# A nanobody against an HTH hxlR-type domain-containing protein

The target is an HTH hxlR-type domain-containing protein: MNAVAGFAPNVLAAECPSRQVLKHLTSQWGVLVMLALRDGTQRFSALRRRIGGVSERMLAQTLQVLEADGLVLRVAYPVVPPHVDYALTPLGMAAAQRVAELTGWIEAHLPELLAARG

The starting nanobody, numbered sequentially along its chain, is: QVQLQESGGGLVQAGGSLRLSCAVSGSTSNIKILDWYRQAPGKQRELVASLILEYHKTYADSVKGRFTITRDNAKNTVYLQMNSLKPEDTAVYYCHAAEYYGGGSGKTINYWGQGTQVTVSS

Structure prediction before any mutation:
């Protein structure tokens, strides 16, 4: 489902490529990486420290997927010793804003949501 | 091809200010990073400030709150405003640009200016 094929994207359609982007953005670690990177560029170790419970392997896989989607840029500085930062692309920042709106709503309504559970 | 030319260096007393300029010319559409490095005598080159994807700014801890990186897109020029200068800021300052291919996971090409001397006297 894309403009090249003449179809409008539709996340409710099982075959639409938008499903993969949705999966990556709404994954447990994808949401948290996008939120953490809203504050600016972060080193891998800083992201791992901020995102409680994520393993090195899962964080690396999540960053790789988000980079492949064009949402994250991996910045390798030409210094000795080398170091790497991760940053949201302009498209990634726009997506992260939408993620932050969802998580912000959950946080703002958490007492009501927990009360509904009994 | 990308060419970088720094200007604005000089001698300044401690506590003073300077603004460095880096004129960027050539084919700039794939430039993802514009930043400033410095190298003091006998030291390795270190990152001072970076402008990533035209909006993320990051600074070395030693310059936070004193230095500001900005870009003027109309003039295709990157600036480093340096305030509250200290003798330890004495160095050759280099403008640097990075082109990215393959969505950021592919090849990078690094371009360097020739450098401009900043000397801060006590």
């Amino acid at each position: 489902m894309n403009a090249v094929a003449g179809f409008a994207p539709n996340v409710l359609a099982a075959e639409c490529p938008s499903r993969q982007v949705l999966k990556h953005l709404t994954s447990q670690w994808g949401v948290l990486v996008m939120l953490a990177l809203r504050d600016g560029t972060q080193r891998f170790s800083a992201l791992r420290r901020r995102i409680g419970g994520v393993s090195e392997r899962m964080l690396a896989q999540t960053l790789q997927v988000l980079e492949a989607d064009g949402l994250v840029l991996r910045v390798a500085y030409p210094v000795v010793p080398p170091h790497v930062d991760y940053a949201l692309t302009p498209l990634g920042m726009a997506a992260a804003q939408r993620v932050a709106e969802l998580t912000g709503w959950i946080e703002a309504h958490l007492p009501e949501l927990l009360a509904a559970r009994g | 091809q990308v060419q970088l030319q720094e200007s604005g260096g000089g001698l300044v007393q401690a506590g003073g200010s300077l603004r460095l300029s880096c004129a960027v010319s050539g084919s700039t559409s794939n430039i993802k990073i514009l930043d400033w490095y410095r190298q003091a005598p006998g030291k390795q080159r270190e990152l001072v400030a970076s402008l990533i994807l035209e909006y993320h700014k990051t600074y070395a801890d030693s310059v936070k709150g004193r230095f500001t990186i900005t870009r003027d897109n109309a003039k295709n020029t990157v600036y480093l405003q340096m305030n509250s200068l200290k003798p330890e800021d004495t160095a050759v300052y280099y403008c640097h640009a990075a082109e990215y291919y393959g969505g950021g996971s592919g090849k990078t090409i690094n371009y360097w200016g020739q450098g401009t001397q900043v000397t801060v006297s006590s």

All structures and effects described here are computed predictions, and none has been checked by experiment.

## CDR2 and its neighboring loops

What does I52F+Y55N do to the starting nanobody, our first template? In the binder's CDR2, I52 rests against the target's T41 and V75, while Y55 hydrogen-bonds to the backbone of L88 and T89 and lies against T89, P90 and M93. The mutant is predicted to bind much worse. It has no reliable docked structure to inspect, but crowding at 52 or lost nonpolar surface at 55 could be responsible.

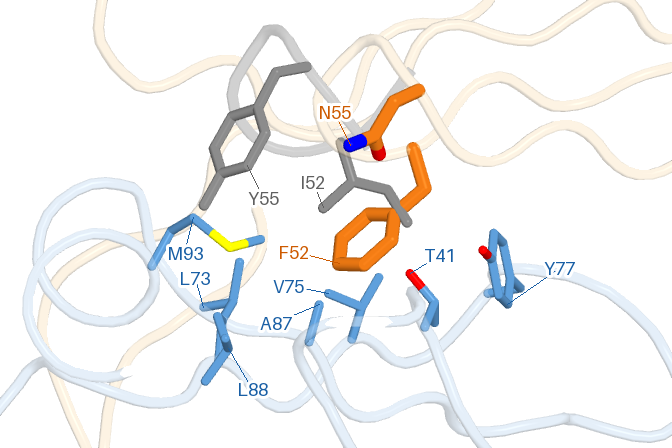
I52F+Y55N near target T41, V75, L88 and M93, with old side chains gray, new ones orange and target residues blue. The close-ups each come from a single predicted structure, whose polar contacts are dashed; the text goes by what most predictions agree on, which may be fewer bonds.

How does S50H+L53N fare? Also in CDR2, S50 only grazes the target's Y77, and L53 sits against L73 and T89. The predicted effect is strongly negative, and the model cannot place the mutant with confidence. Asparagine may be too polar to replace leucine beside L73, though histidine could also be at fault.

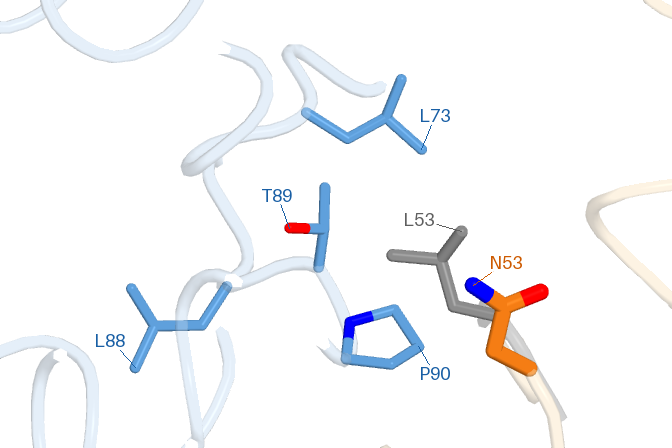
L53N, overlaid on the template's pose, with target L73, L88, T89 and P90.

What if both positions stay hydrophobic, as in I52L+L53F? Binder I52 covers target T41 and V75, and L53 covers L73 and T89. This mutant is a poorer predicted binder, again without a dependable pose. Since neither mutation adds polarity, shape is the likelier problem.

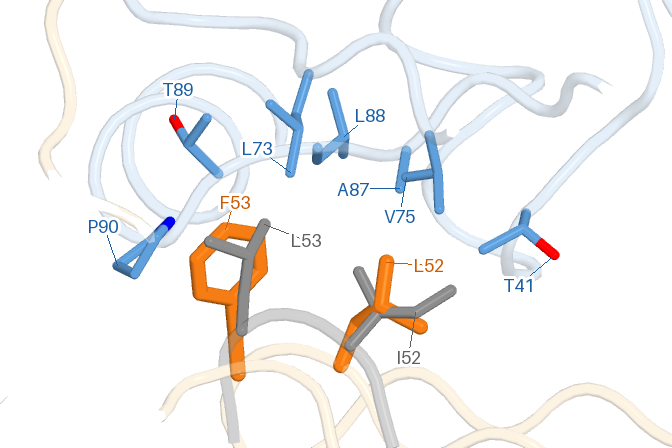
I52L+L53F among target T41, L73, V75, T89 and P90.

What comes of changing the other loops with I33Y+G104K? I33 in CDR1 touches the target's V75, and G104 in CDR3 brushes E67 and R74. Predicted binding falls sharply, and the docking is uncertain. Tyrosine may be too large for the space beside V75, but its effect cannot be separated from the lysine's.

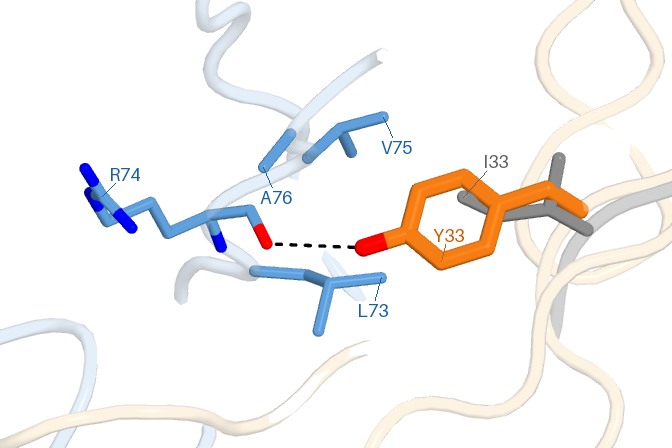
I33Y beside target L73, R74, V75 and A76.

What about L53K+G103S? The binder's L53 meets target L73 and T89, while G103 in CDR3 makes only glancing contact with E67. The pair is predicted to weaken binding greatly, leaving no trustworthy pose. A charge beside L73 is a plausible cause, although serine may also restrict the glycine-rich loop.

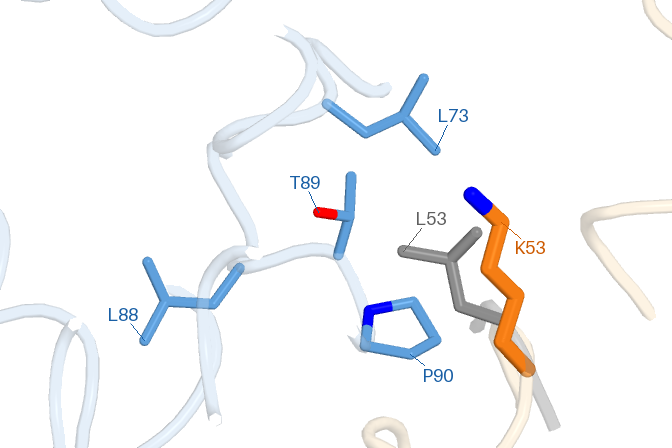
L53K, overlaid on the template's pose, with target L73, L88, T89 and P90.

## The patch around L73 and P90

How does Y55R do on its own? The binder's tyrosine spans target T89, P90 and M93 and hydrogen-bonds to the L88 and T89 backbone. The mutant is predicted to bind worse, and its position on the target is unclear. Arginine can donate hydrogen bonds too, but its flexible, charged side chain is probably a poor partner for proline and methionine.

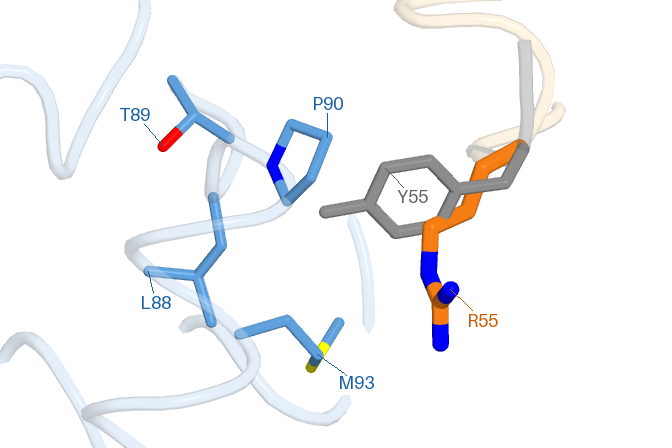
Y55R near target L88, T89, P90 and M93.

And L53F on its own? The leucine it replaces contacts target L73 and T89. This is a better predicted binder and becomes the template. The phenyl ring keeps those contacts and extends to L88 and P90, probably burying more nonpolar surface. The result also points to I52L as the liability in I52L+L53F, even though leucine and isoleucine differ only in branching.

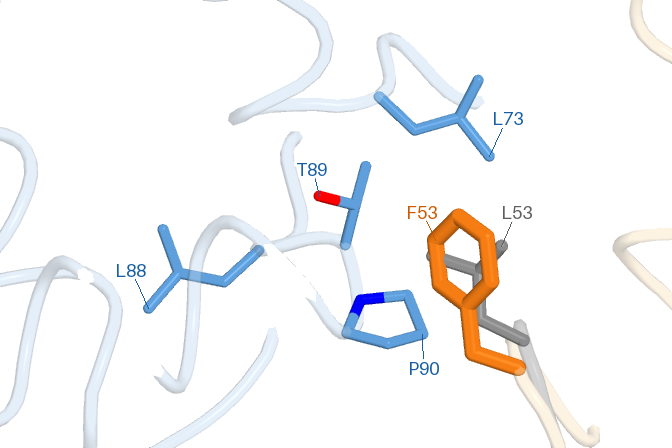
L53F with target L73, L88, T89 and P90.

What happens with Y55I+Y100F? Binder Y55 bonds to the backbone of target L88 and T89 and touches P90 and M93. In CDR3, Y100 leans on L73 and bonds to the A76 backbone. The predicted effect is positive, so both mutations are carried forward. I55 retains only P90 and F100 only L73, which suggests that those hydrogen bonds are dispensable. The shrinking contacts do not explain the gain, and neither mutation can be credited alone.

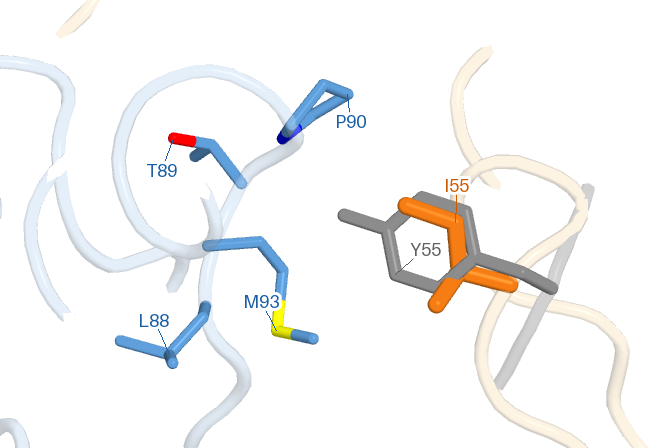
Y55I with target L88, T89, P90 and M93.

How does the new template take S50N+F53I? Its S50 skims target Y77, and F53 lies across L73, T89 and P90. The mutant is a far poorer predicted binder, with no convincing pose. Isoleucine is hydrophobic but probably lacks the ring's reach, and asparagine may fit badly at 50.

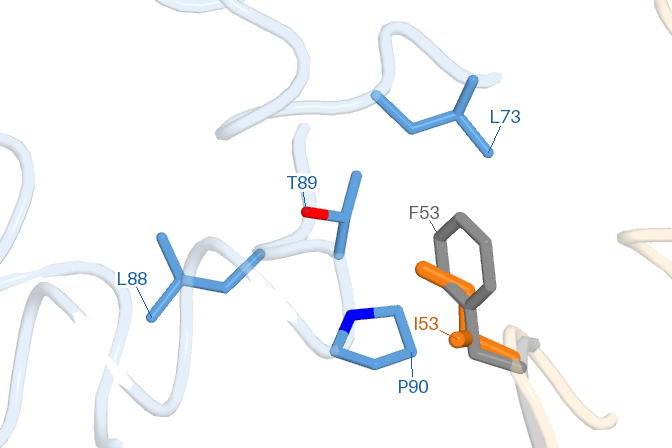
F53I, overlaid on the template's pose, with target L73, L88, T89 and P90.

## Along the target's strands, from T41 to Y77

What do the larger side chains of S50W+G106H do? Binder S50 has little contact with target Y77, and G106 in CDR3 has no lasting contact at all. The mutant is predicted to bind much worse and cannot be docked reliably. A light contact need not mean spare room: tryptophan may collide with Y77, or histidine may disturb CDR3.

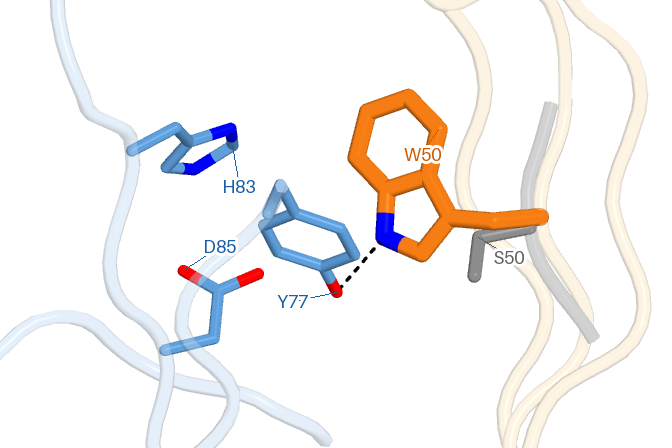
S50W near target Y77, H83 and D85.

What is the effect of I33V+F100Y, which trims one residue and restores another? Binder I33 sits on target V75, and F100 on L73. The pair is predicted to strengthen binding and forms the next template. V33 and Y100 keep the same partners, and the binder's K32 now meets L73. The tyrosine's earlier bond to A76 does not return. CDR1 may settle closer with the smaller valine, though neither mutation is tried separately.

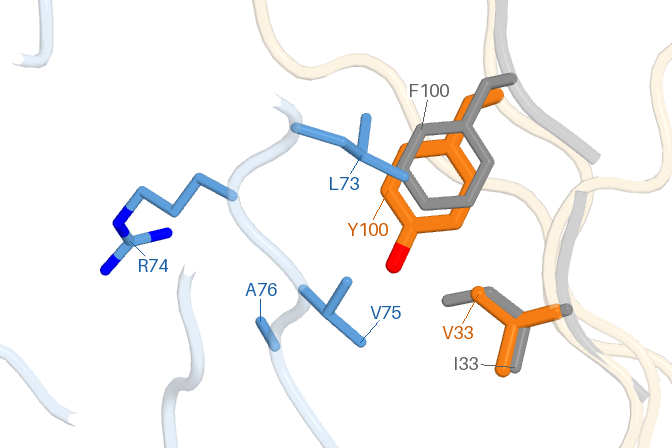
I33V+F100Y along target L73, R74, V75 and A76.

Does H56F change the prediction? In CDR2, H56 nestles against target T41, A87 and M93 and hydrogen-bonds to the L88 backbone. Predicted binding gets worse. Phenylalanine keeps those neighbors and adds contact with G40 and L88, while binder T58 presses against T41, but the hydrogen bond is gone. Extra packing apparently cannot make up for leaving that backbone group without its partner.

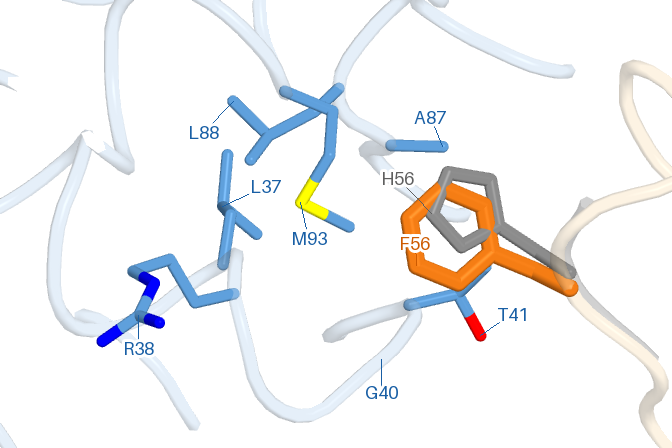
H56F among target G40, T41, A87, L88 and M93.

Where does D35N+G104I lead? D35, at the end of the binder's CDR1, only brushes target Y77, and G104 does the same with E67. The predicted effect is negative. N35 stays marginal and I104 reaches A68, but the binder's framework residue R45 loses its hydrogen bond to the P78 backbone. The new loop contact may come at the price of shifting the nanobody.

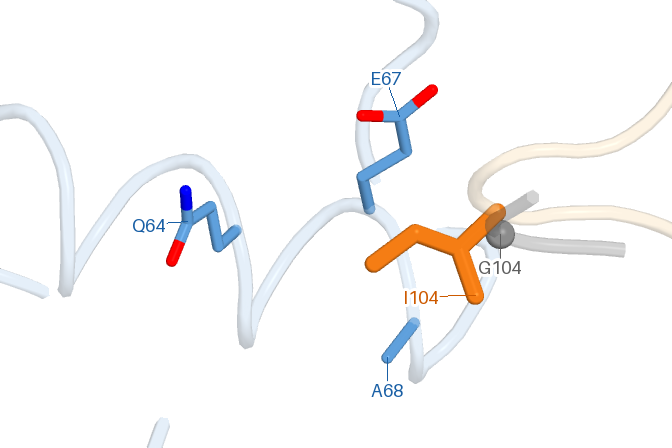
G104I near target Q64, E67 and A68.

What about D35G+T58N? Binder D35 lies just within reach of target Y77, and T58 in CDR2 hydrogen-bonds to T41. This mutant is predicted to bind better and takes over as the template. G35 makes no regular contact, while N58 keeps the T41 bond and also rests against that residue. Elsewhere, binder S50 gains a hydrogen bond to Y77 and N110 touches P78, although H56 loses M93. Removing the aspartate may let Y77 settle against the serine, but either mutation could be behind the gain.

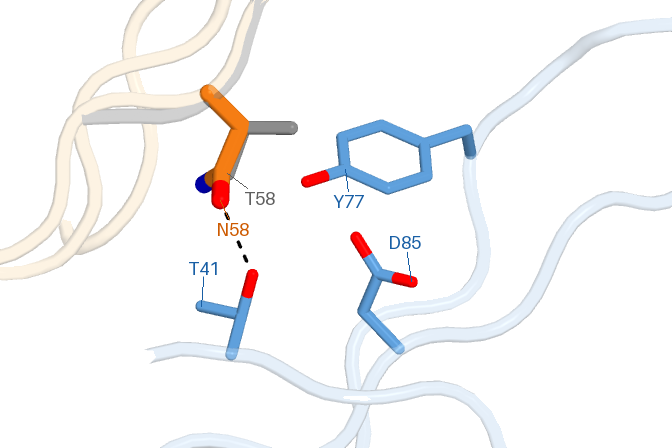
T58N with target T41, Y77 and D85.

How does N58Y+G104Q compare? Binder N58 both touches and hydrogen-bonds to target T41, while G104 passes lightly over E67 and A68. The result is a poorer predicted binder. Y58 leaves T41 for H83, and Q104 finds no stable partner. Losing the T41 bond, which both threonine and asparagine supply, is the likeliest explanation.

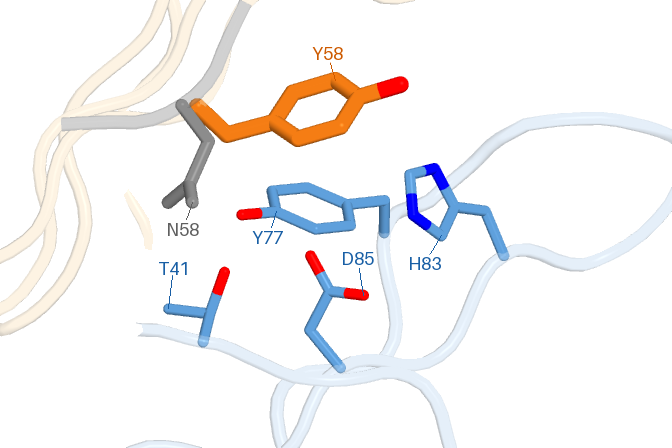
N58Y near target T41, Y77, H83 and D85.

## The rim near E67 and L73

What does one methyl group do in G103A? In this template, G103 has no consistent contact with the target. Predicted binding is essentially unchanged, and the template stays. The alanine touches target A68, but such a small contact from a flexible loop probably counts for little.

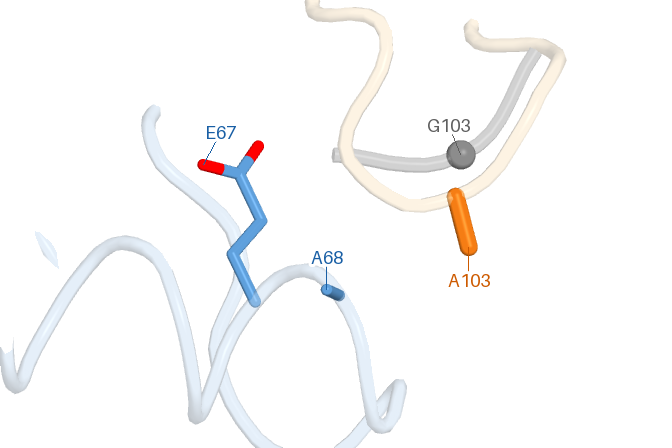
G103A beside target E67 and A68.

And K32W+G104K? In CDR1, K32 now only grazes target L73, and G104 skirts E67 and A68. The predicted effect is about neutral, so neither mutation is kept. W32 leans on L73, and binder S105 touches and hydrogen-bonds to E67, but K104 finds no steady partner. These peripheral contacts seem to add little. Lysine's apparent tolerance here also casts suspicion on I33Y in the earlier I33Y+G104K, although the template has since changed.

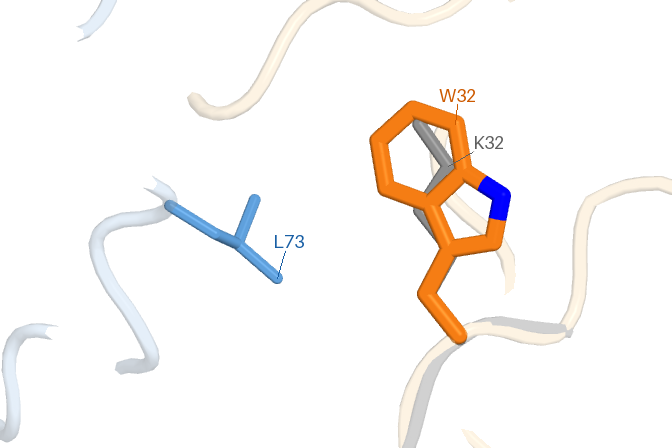
K32W beside target L73.

## The hydrophobic contacts of CDR2 and CDR3

What happens when I55T+Y100R adds polarity? Binder I55 sits against target P90, and Y100 against L73. The pair is predicted to weaken binding. R100 keeps L73, forms a salt bridge with E67 and bonds to the R74 backbone, whereas T55 loses its hold on the target. Exposed polar interactions compete with water and may not repay the loss of P90 or of the aromatic ring.

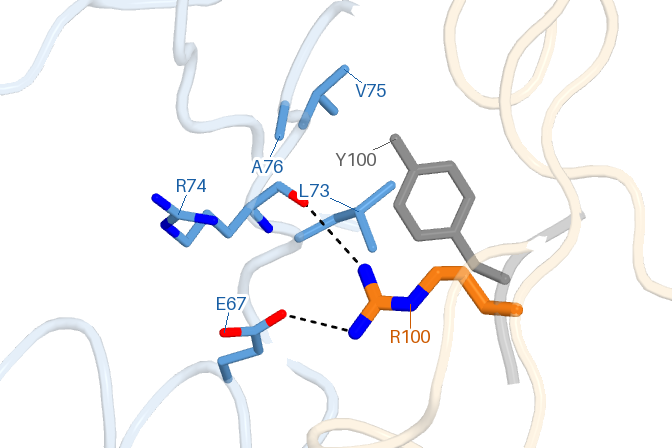
Y100R with target E67, L73 and R74.

How does S50V+I52Y fare? Binder S50 touches and hydrogen-bonds to target Y77, and I52 fits against V75 and A87. The mutant is predicted to bind far worse. V50 still touches Y77 but cannot form the bond. Y52 contacts T41, V75 and Y77 and hydrogen-bonds to Y77 and D85, yet binder H56 loses A87 and N58 loses its close packing with T41. The large ring probably pushes its neighbors out of place.

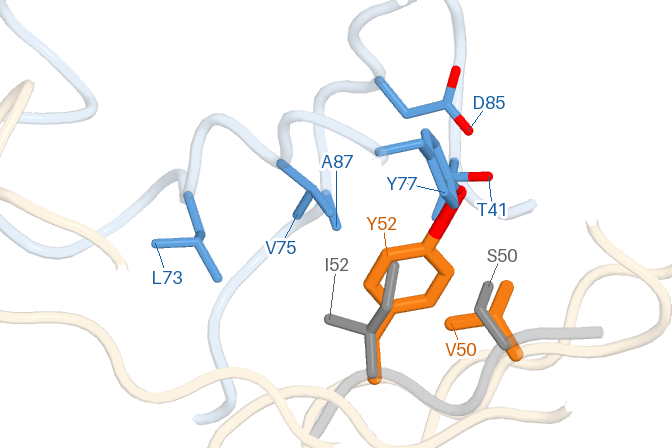
S50V+I52Y among target T41, V75, Y77, D85 and A87.

## The whole interface

The best design carries I33V+D35G+L53F+Y55I+T58N. It has a confidently modelled interface and is a far better predicted binder than the starting nanobody.

Its sequence is: QVQLQESGGGLVQAGGSLRLSCAVSGSTSNIKVLGWYRQAPGKQRELVASLIFEIHKNYADSVKGRFTITRDNAKNTVYLQMNSLKPEDTAVYYCHAAEYYGGGSGKTINYWGQGTQVTVSS

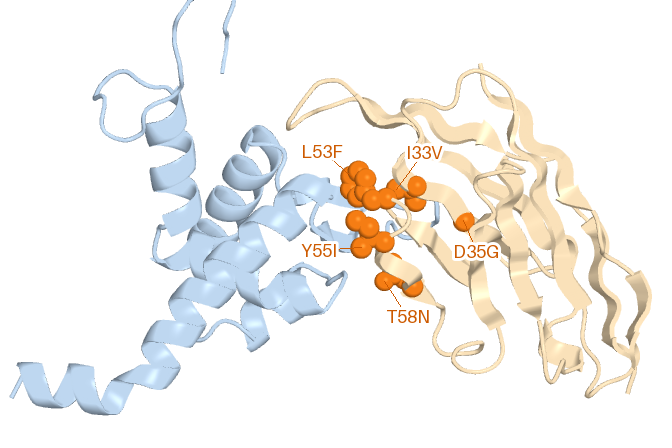
The final complex, with the target pale blue, the binder pale orange and side chains that differ from the start as orange spheres.

The predictions favor close-fitting hydrophobic side chains over the target's L73, V75, A87, T89 and P90. The clearest preference is for phenylalanine at binder position 53. Around it, they favor isoleucine at 52, a nonpolar residue such as isoleucine at 55, a compact one such as valine at 33 and an aromatic ring at 100.

They also favor modestly sized hydrogen-bonding residues: H56 for the target's L88 backbone, N58 for T41 and S50 for Y77, with glycine nearby at 35. The target's Y77 to V80 loop is held by the binder's Y37, Q44, L47, H96, N110 and W112, which are never mutated, so their preferences remain unknown.

The predictions argue against replacing I52, adding bulk at 33, 50 or 58, putting polar or charged side chains at 53 or 55, and giving up the H56 hydrogen bond, though most of these lessons rest on paired mutations. New contacts with the target's E67 and A68 bring no predicted gain in any mutant that makes them, so fit across the central patch appears to matter more than reach at its rim.